Researcher: The target is a bacterial DUF718 domain-containing protein: MTAFNAVRFHVKPGQNQAFIAAHQRVDRDWPGLRHVNMIQTGEQTFCIIGEWDSMEDLAAARPHMIATLDTFRDMLEGDTDPVSGPVVLQLK

The starting binder is a nanobody: QVQLQESGGGLVQPGGSLRLSCAASGSISSFLGVGWYRQPPGKQREWVATILRFGSIYYADSVKGRFAISRDNAKNTVYLQMNDLKPEDTAVYYCNAFTLRGSSWGQGTQVTVSS

Modelled complex:
């Protein structure tokens, strides 16, 4: 069953381009990952959204995602608030 | 490139225990984490457990409470203690050490749980 995750980021002033570049350097050859995109939601705020083949694949990748995030923490303000779940209704 | 070698697999009866070892040829502390995966006969490789560089530990639901992952940095070795083994735990077990830029896999060790 298709699953999604999303992670919101508040980036320190002056760090936006470094934050984007750091994410571009991560190889994401994780089993079951279909698409992953970063959107900008405000001047200093971003959200990464991932689509997965299953909750099982997402769970297996979660330690990789946490370890990756730990390498970027110096660019961030506050805690992230990750969410994830299976698709319960596909509207398109 | 750091080389990984698994050991400790074998044949065991249901309810038994095994301890797997994943020995690295170089410094394991340079990785973001080390995980155990398994490939059951005729199935795709599936995640089992991961220990991150700073000590956080994660388990798949199917092994939680039965398996314990640990690390000995002085020996550059990660362990998987497997207790209360079941026939569905039968698989080739692989360790994987990862960075931001990719990962290294061992060659695997066979675990067979059969009466």
């Amino acid at each position: 069953m298709t699953a999604f995750n999303a992670v919101r980021f508040h980036v320190k002033p002056g760090q936006n381009q470094a934050f984007i570049a750091a994410h571009q350097r991560v190889d994401r050859d994780w089993p079951g990952l279909r698409h992953v995109n970063m959107i900008q939601t405000g001047e200093q705020t971003f959200c990464i959204i991932g689509e997965w083949d299953s909750m099982e694949d997402l769970a297996a990748a979660r330690p990789h995602m946490i370890a990756t995030l730990d390498t970027f923490r110096d660019m961030l303000e506050g805690d992230t608030d990750p969410v994830s779940g299976p698709v319960v209704l596909q509207l398109k | 490139q750091v080389q990984l070698q698994e050991s400790g697999g074998g044949l065991v009866q249901p309810g038994g225990s095994l301890r797997l070892s994943c020995a690295a040829s170089g410094s394991i502390s340079s990785f973001l984490g080390v995980g155990w995966y398994r490939q059951p006969p005729g199935k795709q490789r599936e995640w089992v457990a991961t220990i991150l560089r700073f000590g956080s530990i994660y388990y798949a639901d199917s092994v939680k409470g039965r398996f314990a992952i640990s690390r000995d940095n002085a020996k550059n070795t990660v362990y998987l203690q497997m207790n209360d083994l079941k026939p569905e735990d039968t698989a080739v077990y692989y360790c994987n050490a990862f960075t931001l830029r990719g990962s290294s896999w061992g060659q695997g060790t066979q675990v067979t749980v059969s009466s």

Where do they meet?

Modeller: On a mostly helical site comprising target Ala59, Ala60, Pro63, His64, Ile66, Ala67, Thr68, Asp70 and Thr71, along with Gln24 through Asp27. The nanobody uses all three CDR loops and framework Trp47, numbered sequentially rather than by an antibody scheme. Every structure and outcome here is computed, not measured.

Researcher: Verdict on Phe98Met in the binder's CDR3?

Modeller: Strongly detrimental, by prediction. Phe98 rests against target His64, whereas the methionine candidate has no reliable placement. A flexible chain may be a poor substitute for a flat ring beside histidine.

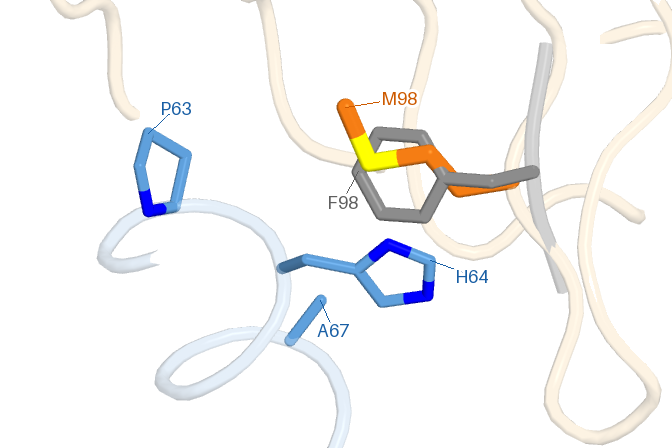
Phe98Met, with the old side chain gray, the new one orange, and target Pro63, His64 and Ala67 blue. Only one of the repeated predictions is pictured each time, with dashes for its possible hydrogen bonds; the discussion ignores those that don't recur across predictions.

Researcher: I'm worried Leu100Arg might wreck binding. Should I be?

Modeller: Yes, binding is predicted to worsen greatly. Leu100 in CDR3 nestles against target Val26, Thr68 and Thr71, and its backbone hydrogen-bonds to that of target Asp27. With arginine, no dependable pose emerges, perhaps because a long, charged chain suits this partly nonpolar patch poorly.

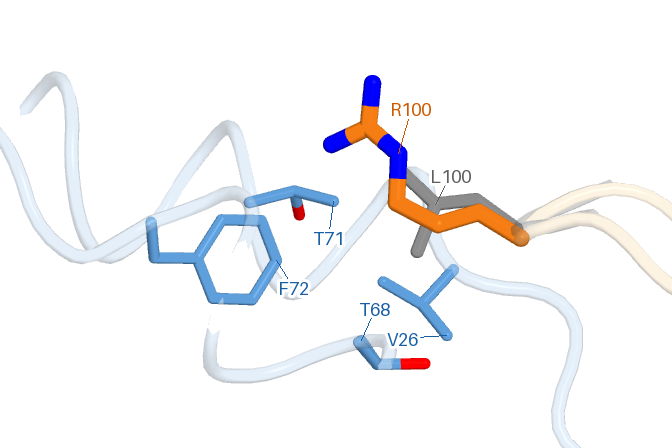
Leu100Arg beside target Val26, Thr68, Thr71 and Phe72.

Researcher: Tell me what Ile57Leu does to affinity for the target.

Modeller: It raises predicted affinity and joins the baseline. The edit moves a side-chain branch in CDR2, but neither residue touches the target consistently, so the contacts don't explain the gain.

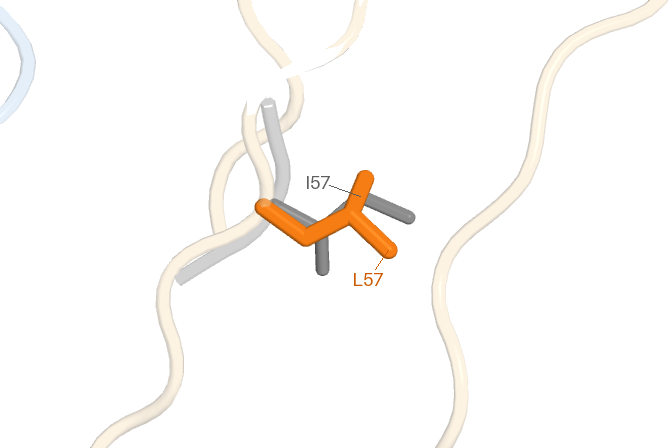
Ile57Leu, with no target residue near enough to draw.

Researcher: Verdict on Thr50Asp?

Modeller: Predicted to be very detrimental. Thr50 in CDR2 lies against target Pro63, and aspartate leaves the binding mode uncertain. Burying a charge against proline's nonpolar ring is probably costly.

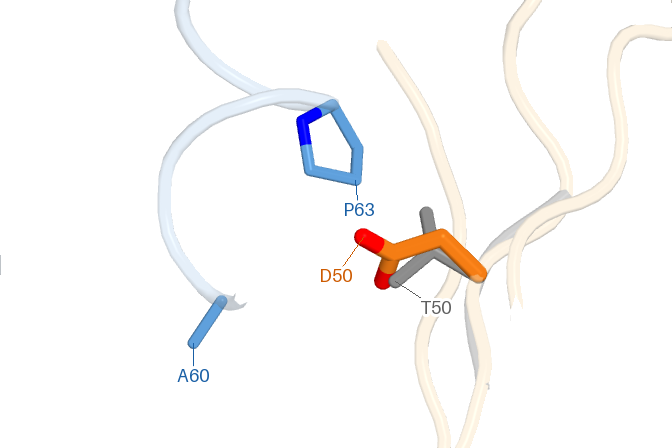
Thr50Asp laid onto the earlier design's pose, with target Ala60 and Pro63.

Researcher: Should I worry that Arg101Ile might spoil binding?

Modeller: No, predicted binding stays about the same, and the baseline keeps arginine. In CDR3, Arg101 hydrogen-bonds to the backbone of target Arg25 and forms a salt bridge with target Asp27. Isoleucine only grazes them, while binder Leu100 gains contact with target Phe72. That may compensate, or the polar links may be worth little in competition with water.

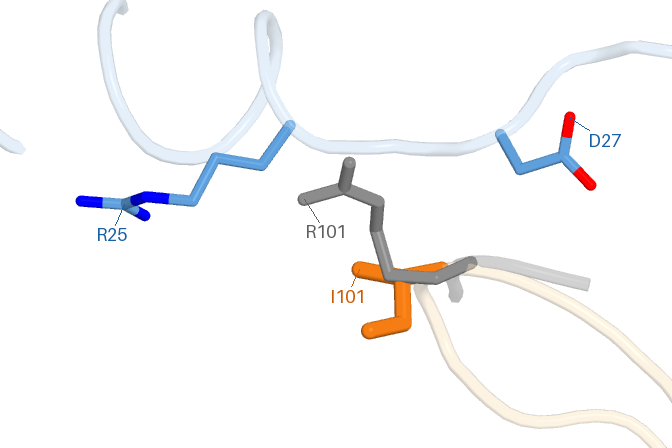
Arg101Ile beside target Arg25 and Asp27.

Researcher: Tell me what Leu52Asp does to affinity.

Modeller: It lowers predicted affinity sharply. Leu52 in CDR2 covers target Pro63, Ile66 and Ala67, and the aspartate candidate finds no convincing pose. Those hydrophobic side chains presumably offer a carboxylate nothing to replace the water it sheds.

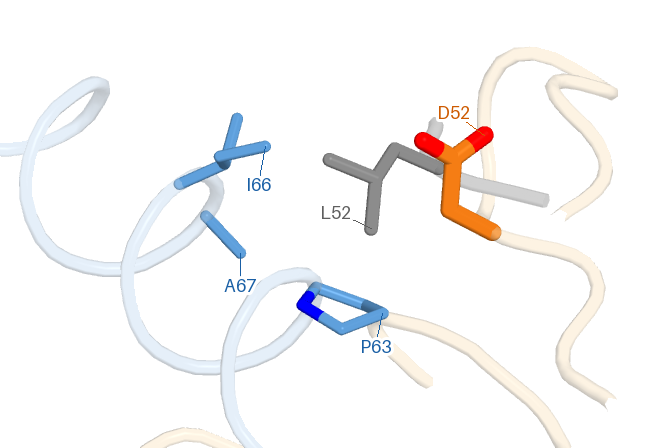
Leu52Asp beside target Pro63, Ile66 and Ala67.

Researcher: Verdict on Leu52Gly?

Modeller: Highly detrimental, as modelled. Glycine removes the side chain that meets target Pro63, Ile66 and Ala67, and the pose becomes unreliable. Since it adds no charge, the loss of nonpolar bulk probably matters in both edits here.

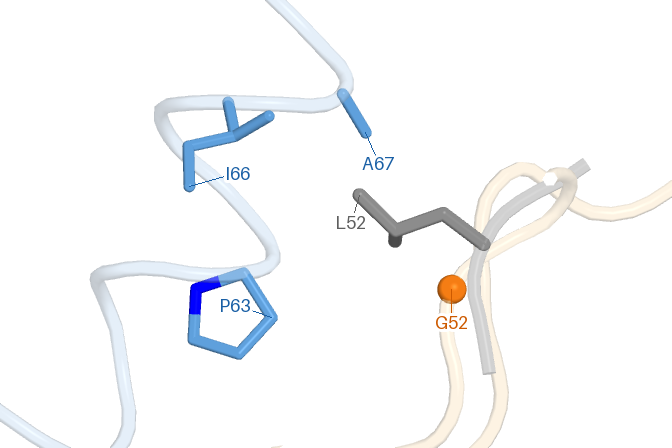
Leu52Gly beside target Pro63, Ile66 and Ala67.

Researcher: With Leu57 in the binder, should I worry about Phe98Met?

Modeller: Yes, binding is again predicted to be far worse. In this baseline, Phe98 touches target His64 and Ala67, and methionine still yields no trustworthy arrangement. That supports a need for the ring's shape.

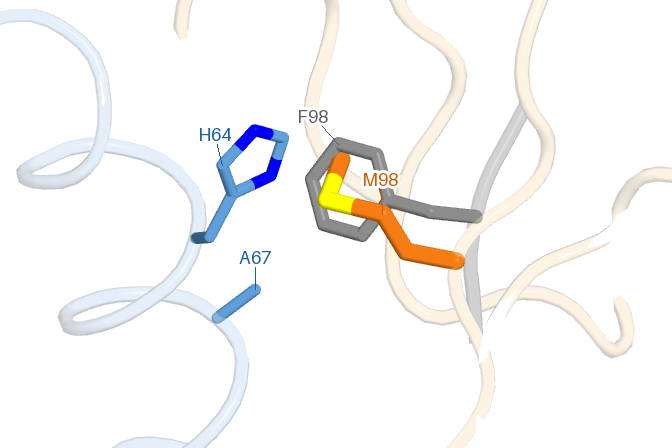
Phe98Met beside target His64 and Ala67.

Researcher: Tell me what Tyr58Phe does to affinity.

Modeller: It raises computed affinity, so the baseline now carries Ile57Leu + Tyr58Phe. Either ring at this CDR2 position leans on target Pro63 and Ile66. The contacts are unchanged, but dropping the hydroxyl may make the ring easier to bury on this nonpolar surface.

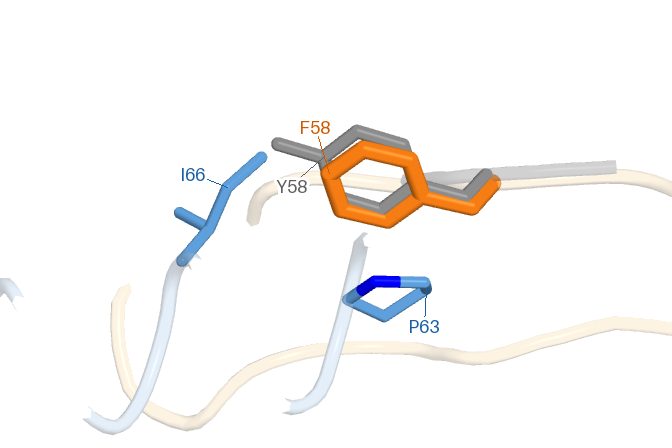
Tyr58Phe beside target Pro63 and Ile66.

Researcher: Verdict on Phe54Tyr?

Modeller: Roughly neutral in the predictions, so it isn't kept. Phe54 in CDR2 sits against target Asp70, while tyrosine makes no lasting contact. That suggests the ring's contact with the acid contributes little.

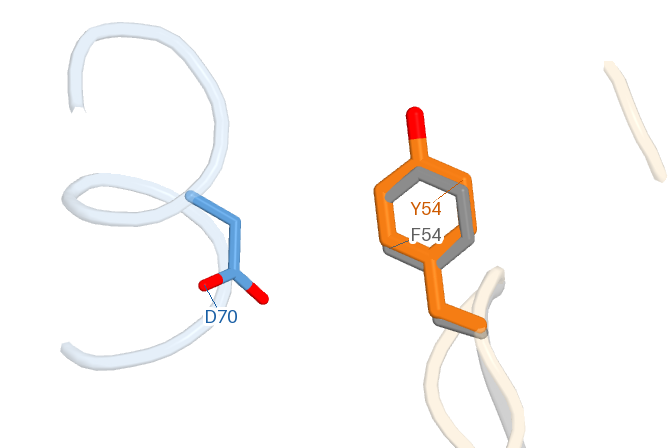
Phe54Tyr beside target Asp70.

Researcher: I'm worried about Leu100Arg on the current baseline. Should I be?

Modeller: Yes, expected binding is much weaker. This time arginine has a defined pose: it keeps the backbone bond to target Asp27, touches target Thr68, Thr71 and Phe72, and hydrogen-bonds to Thr71. However, leucine's contact with target Val26 is gone. The new hydrogen bond apparently cannot repay the lost hydrophobic fit and the cost of accommodating a charge.

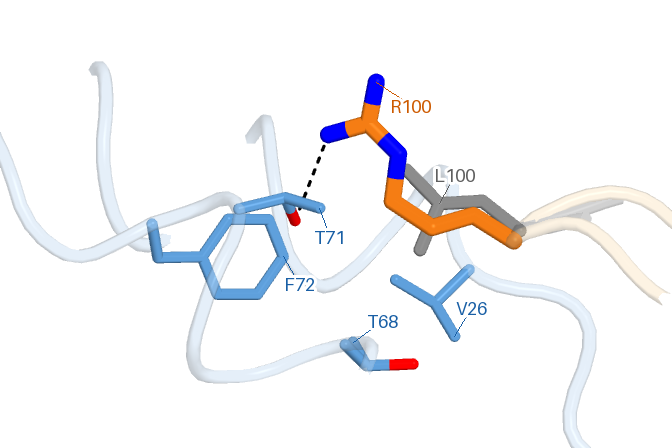
Leu100Arg beside target Val26, Thr68, Thr71 and Phe72.

Researcher: What does Thr50Phe do to affinity?

Modeller: It lowers modelled affinity steeply. Threonine fits against target Pro63, but the phenylalanine candidate cannot be placed with any certainty. Taken with the aspartate result, this suggests a tight spot that tolerates neither bulk nor negative charge.

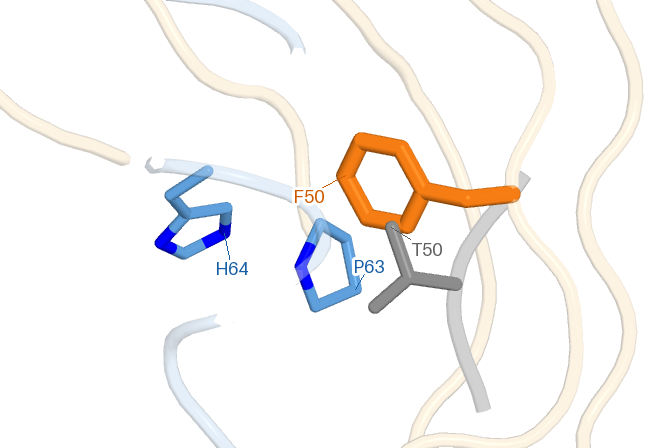
Thr50Phe beside target Pro63 and His64.

Researcher: Verdict on Phe58Leu?

Modeller: Severely detrimental, by prediction. Leucine still reaches target Pro63 and Ile66, but contacts shift elsewhere. Binder Tyr37 gains a hydrogen bond to the backbone of target Ala60, and binder Trp47 and Phe98 pick up target Pro63. Meanwhile, binder Trp47, Leu52 and Leu100 lose target Ala59, Pro63 and Thr71, respectively. An aromatic ring here may seat the whole interface in a way that leucine cannot.

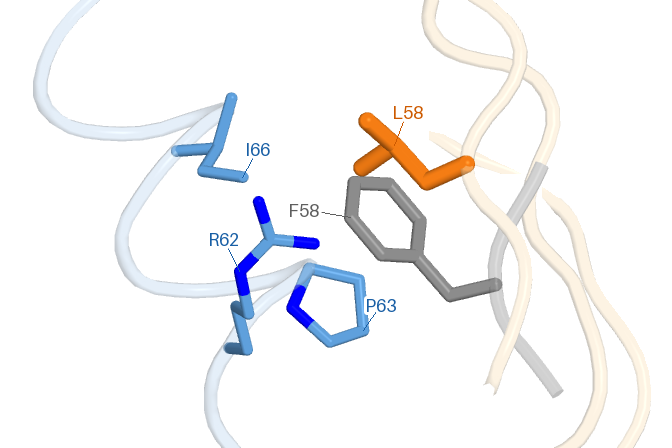
Phe58Leu beside target Arg62, Pro63 and Ile66.

Researcher: Could Arg101Lys wreck binding?

Modeller: It seems to leave predicted binding alone, so arginine stays. Lysine contacts target Arg25 and hydrogen-bonds to its backbone, whereas arginine only brushes target Arg25 and Asp27 in this baseline. Arginine's polar links thus vary between models, which fits a minor role.

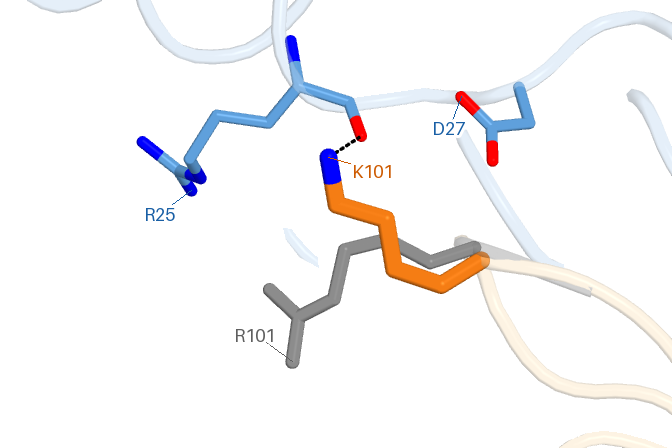
Arg101Lys beside target Arg25 and Asp27.

Researcher: Tell me what Leu52Ile does to affinity.

Modeller: It leaves computed affinity essentially unchanged, and the baseline keeps leucine. Isoleucine covers the same target Pro63, Ile66 and Ala67, although binder Leu100 loses touch with target Thr71. Unlike aspartate or glycine, it preserves the hydrophobic volume this patch appears to need.

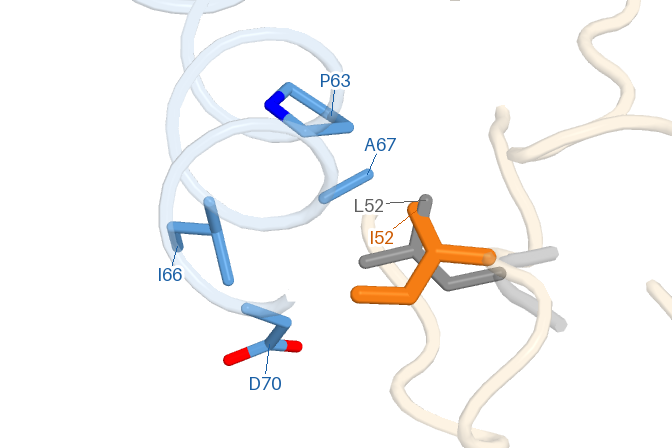
Leu52Ile beside target Pro63, Ile66, Ala67 and Asp70.

Researcher: Verdict on Phe54Ser?

Modeller: Beneficial, as predicted, and it enters the baseline. Serine only skims target Asp70, where phenylalanine lies against it, and binder Phe98 gains contact with target Ala67. A small polar residue may suit this acidic edge better than either aromatic ring, though the contacts don't settle the cause.

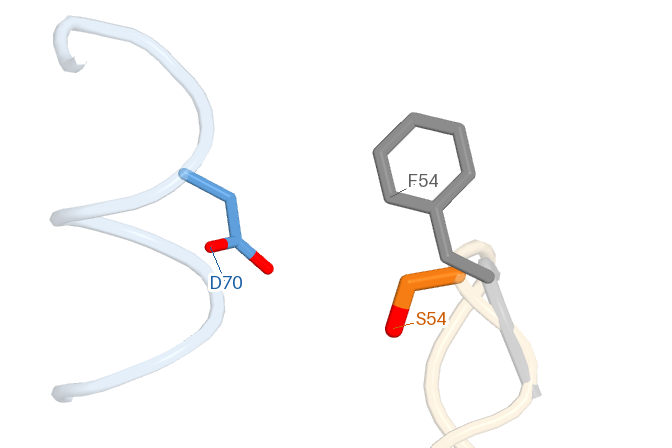
Phe54Ser beside target Asp70.

Researcher: Which candidate is best overall?

Modeller: The one carrying Ile57Leu + Tyr58Phe + Phe54Ser. It is predicted to bind far better than the starting nanobody, and its interface is modelled with confidence.

Its sequence is: QVQLQESGGGLVQPGGSLRLSCAASGSISSFLGVGWYRQPPGKQREWVATILRSGSLFYADSVKGRFAISRDNAKNTVYLQMNDLKPEDTAVYYCNAFTLRGSSWGQGTQVTVSS

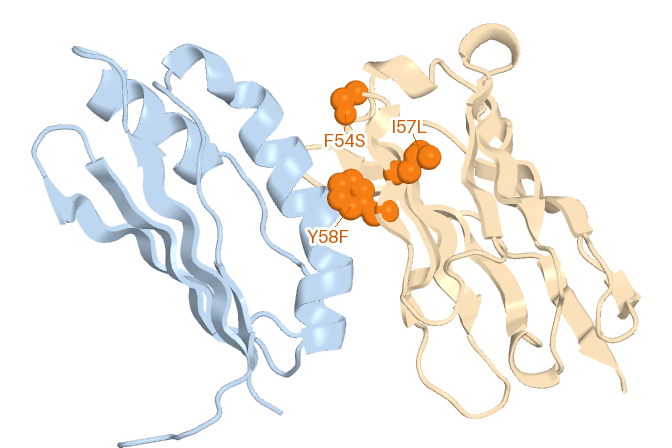
The whole final complex, with the target pale blue, the binder pale orange, and the side chains changed by Ile57Leu + Tyr58Phe + Phe54Ser as orange spheres.

Researcher: So what does this target want from a binder?

Modeller: The predictions favor closely fitted, largely nonpolar cover for target Pro63, Ile66 and Ala67. On the binder, that means a small uncharged residue like threonine at 50, leucine or isoleucine at 52, and an aromatic ring at 58, preferably phenylalanine. They also favor binder Phe98 against target His64, and binder Leu100 against target Val26, Thr68 and Thr71, with its backbone bonded to target Asp27. Binder Leu32 and Trp47 also make contact, but no edit tests their importance.

Away from that core, the predictions prefer serine at binder position 54 and leucine at 57, while 101 accepts arginine, lysine or isoleucine about equally. They argue against aspartate at 50 or 52, arginine at 100, a bulky ring at 50, removing the side chain at 52, and trading the rings at 58 or 98 for nonaromatic chains.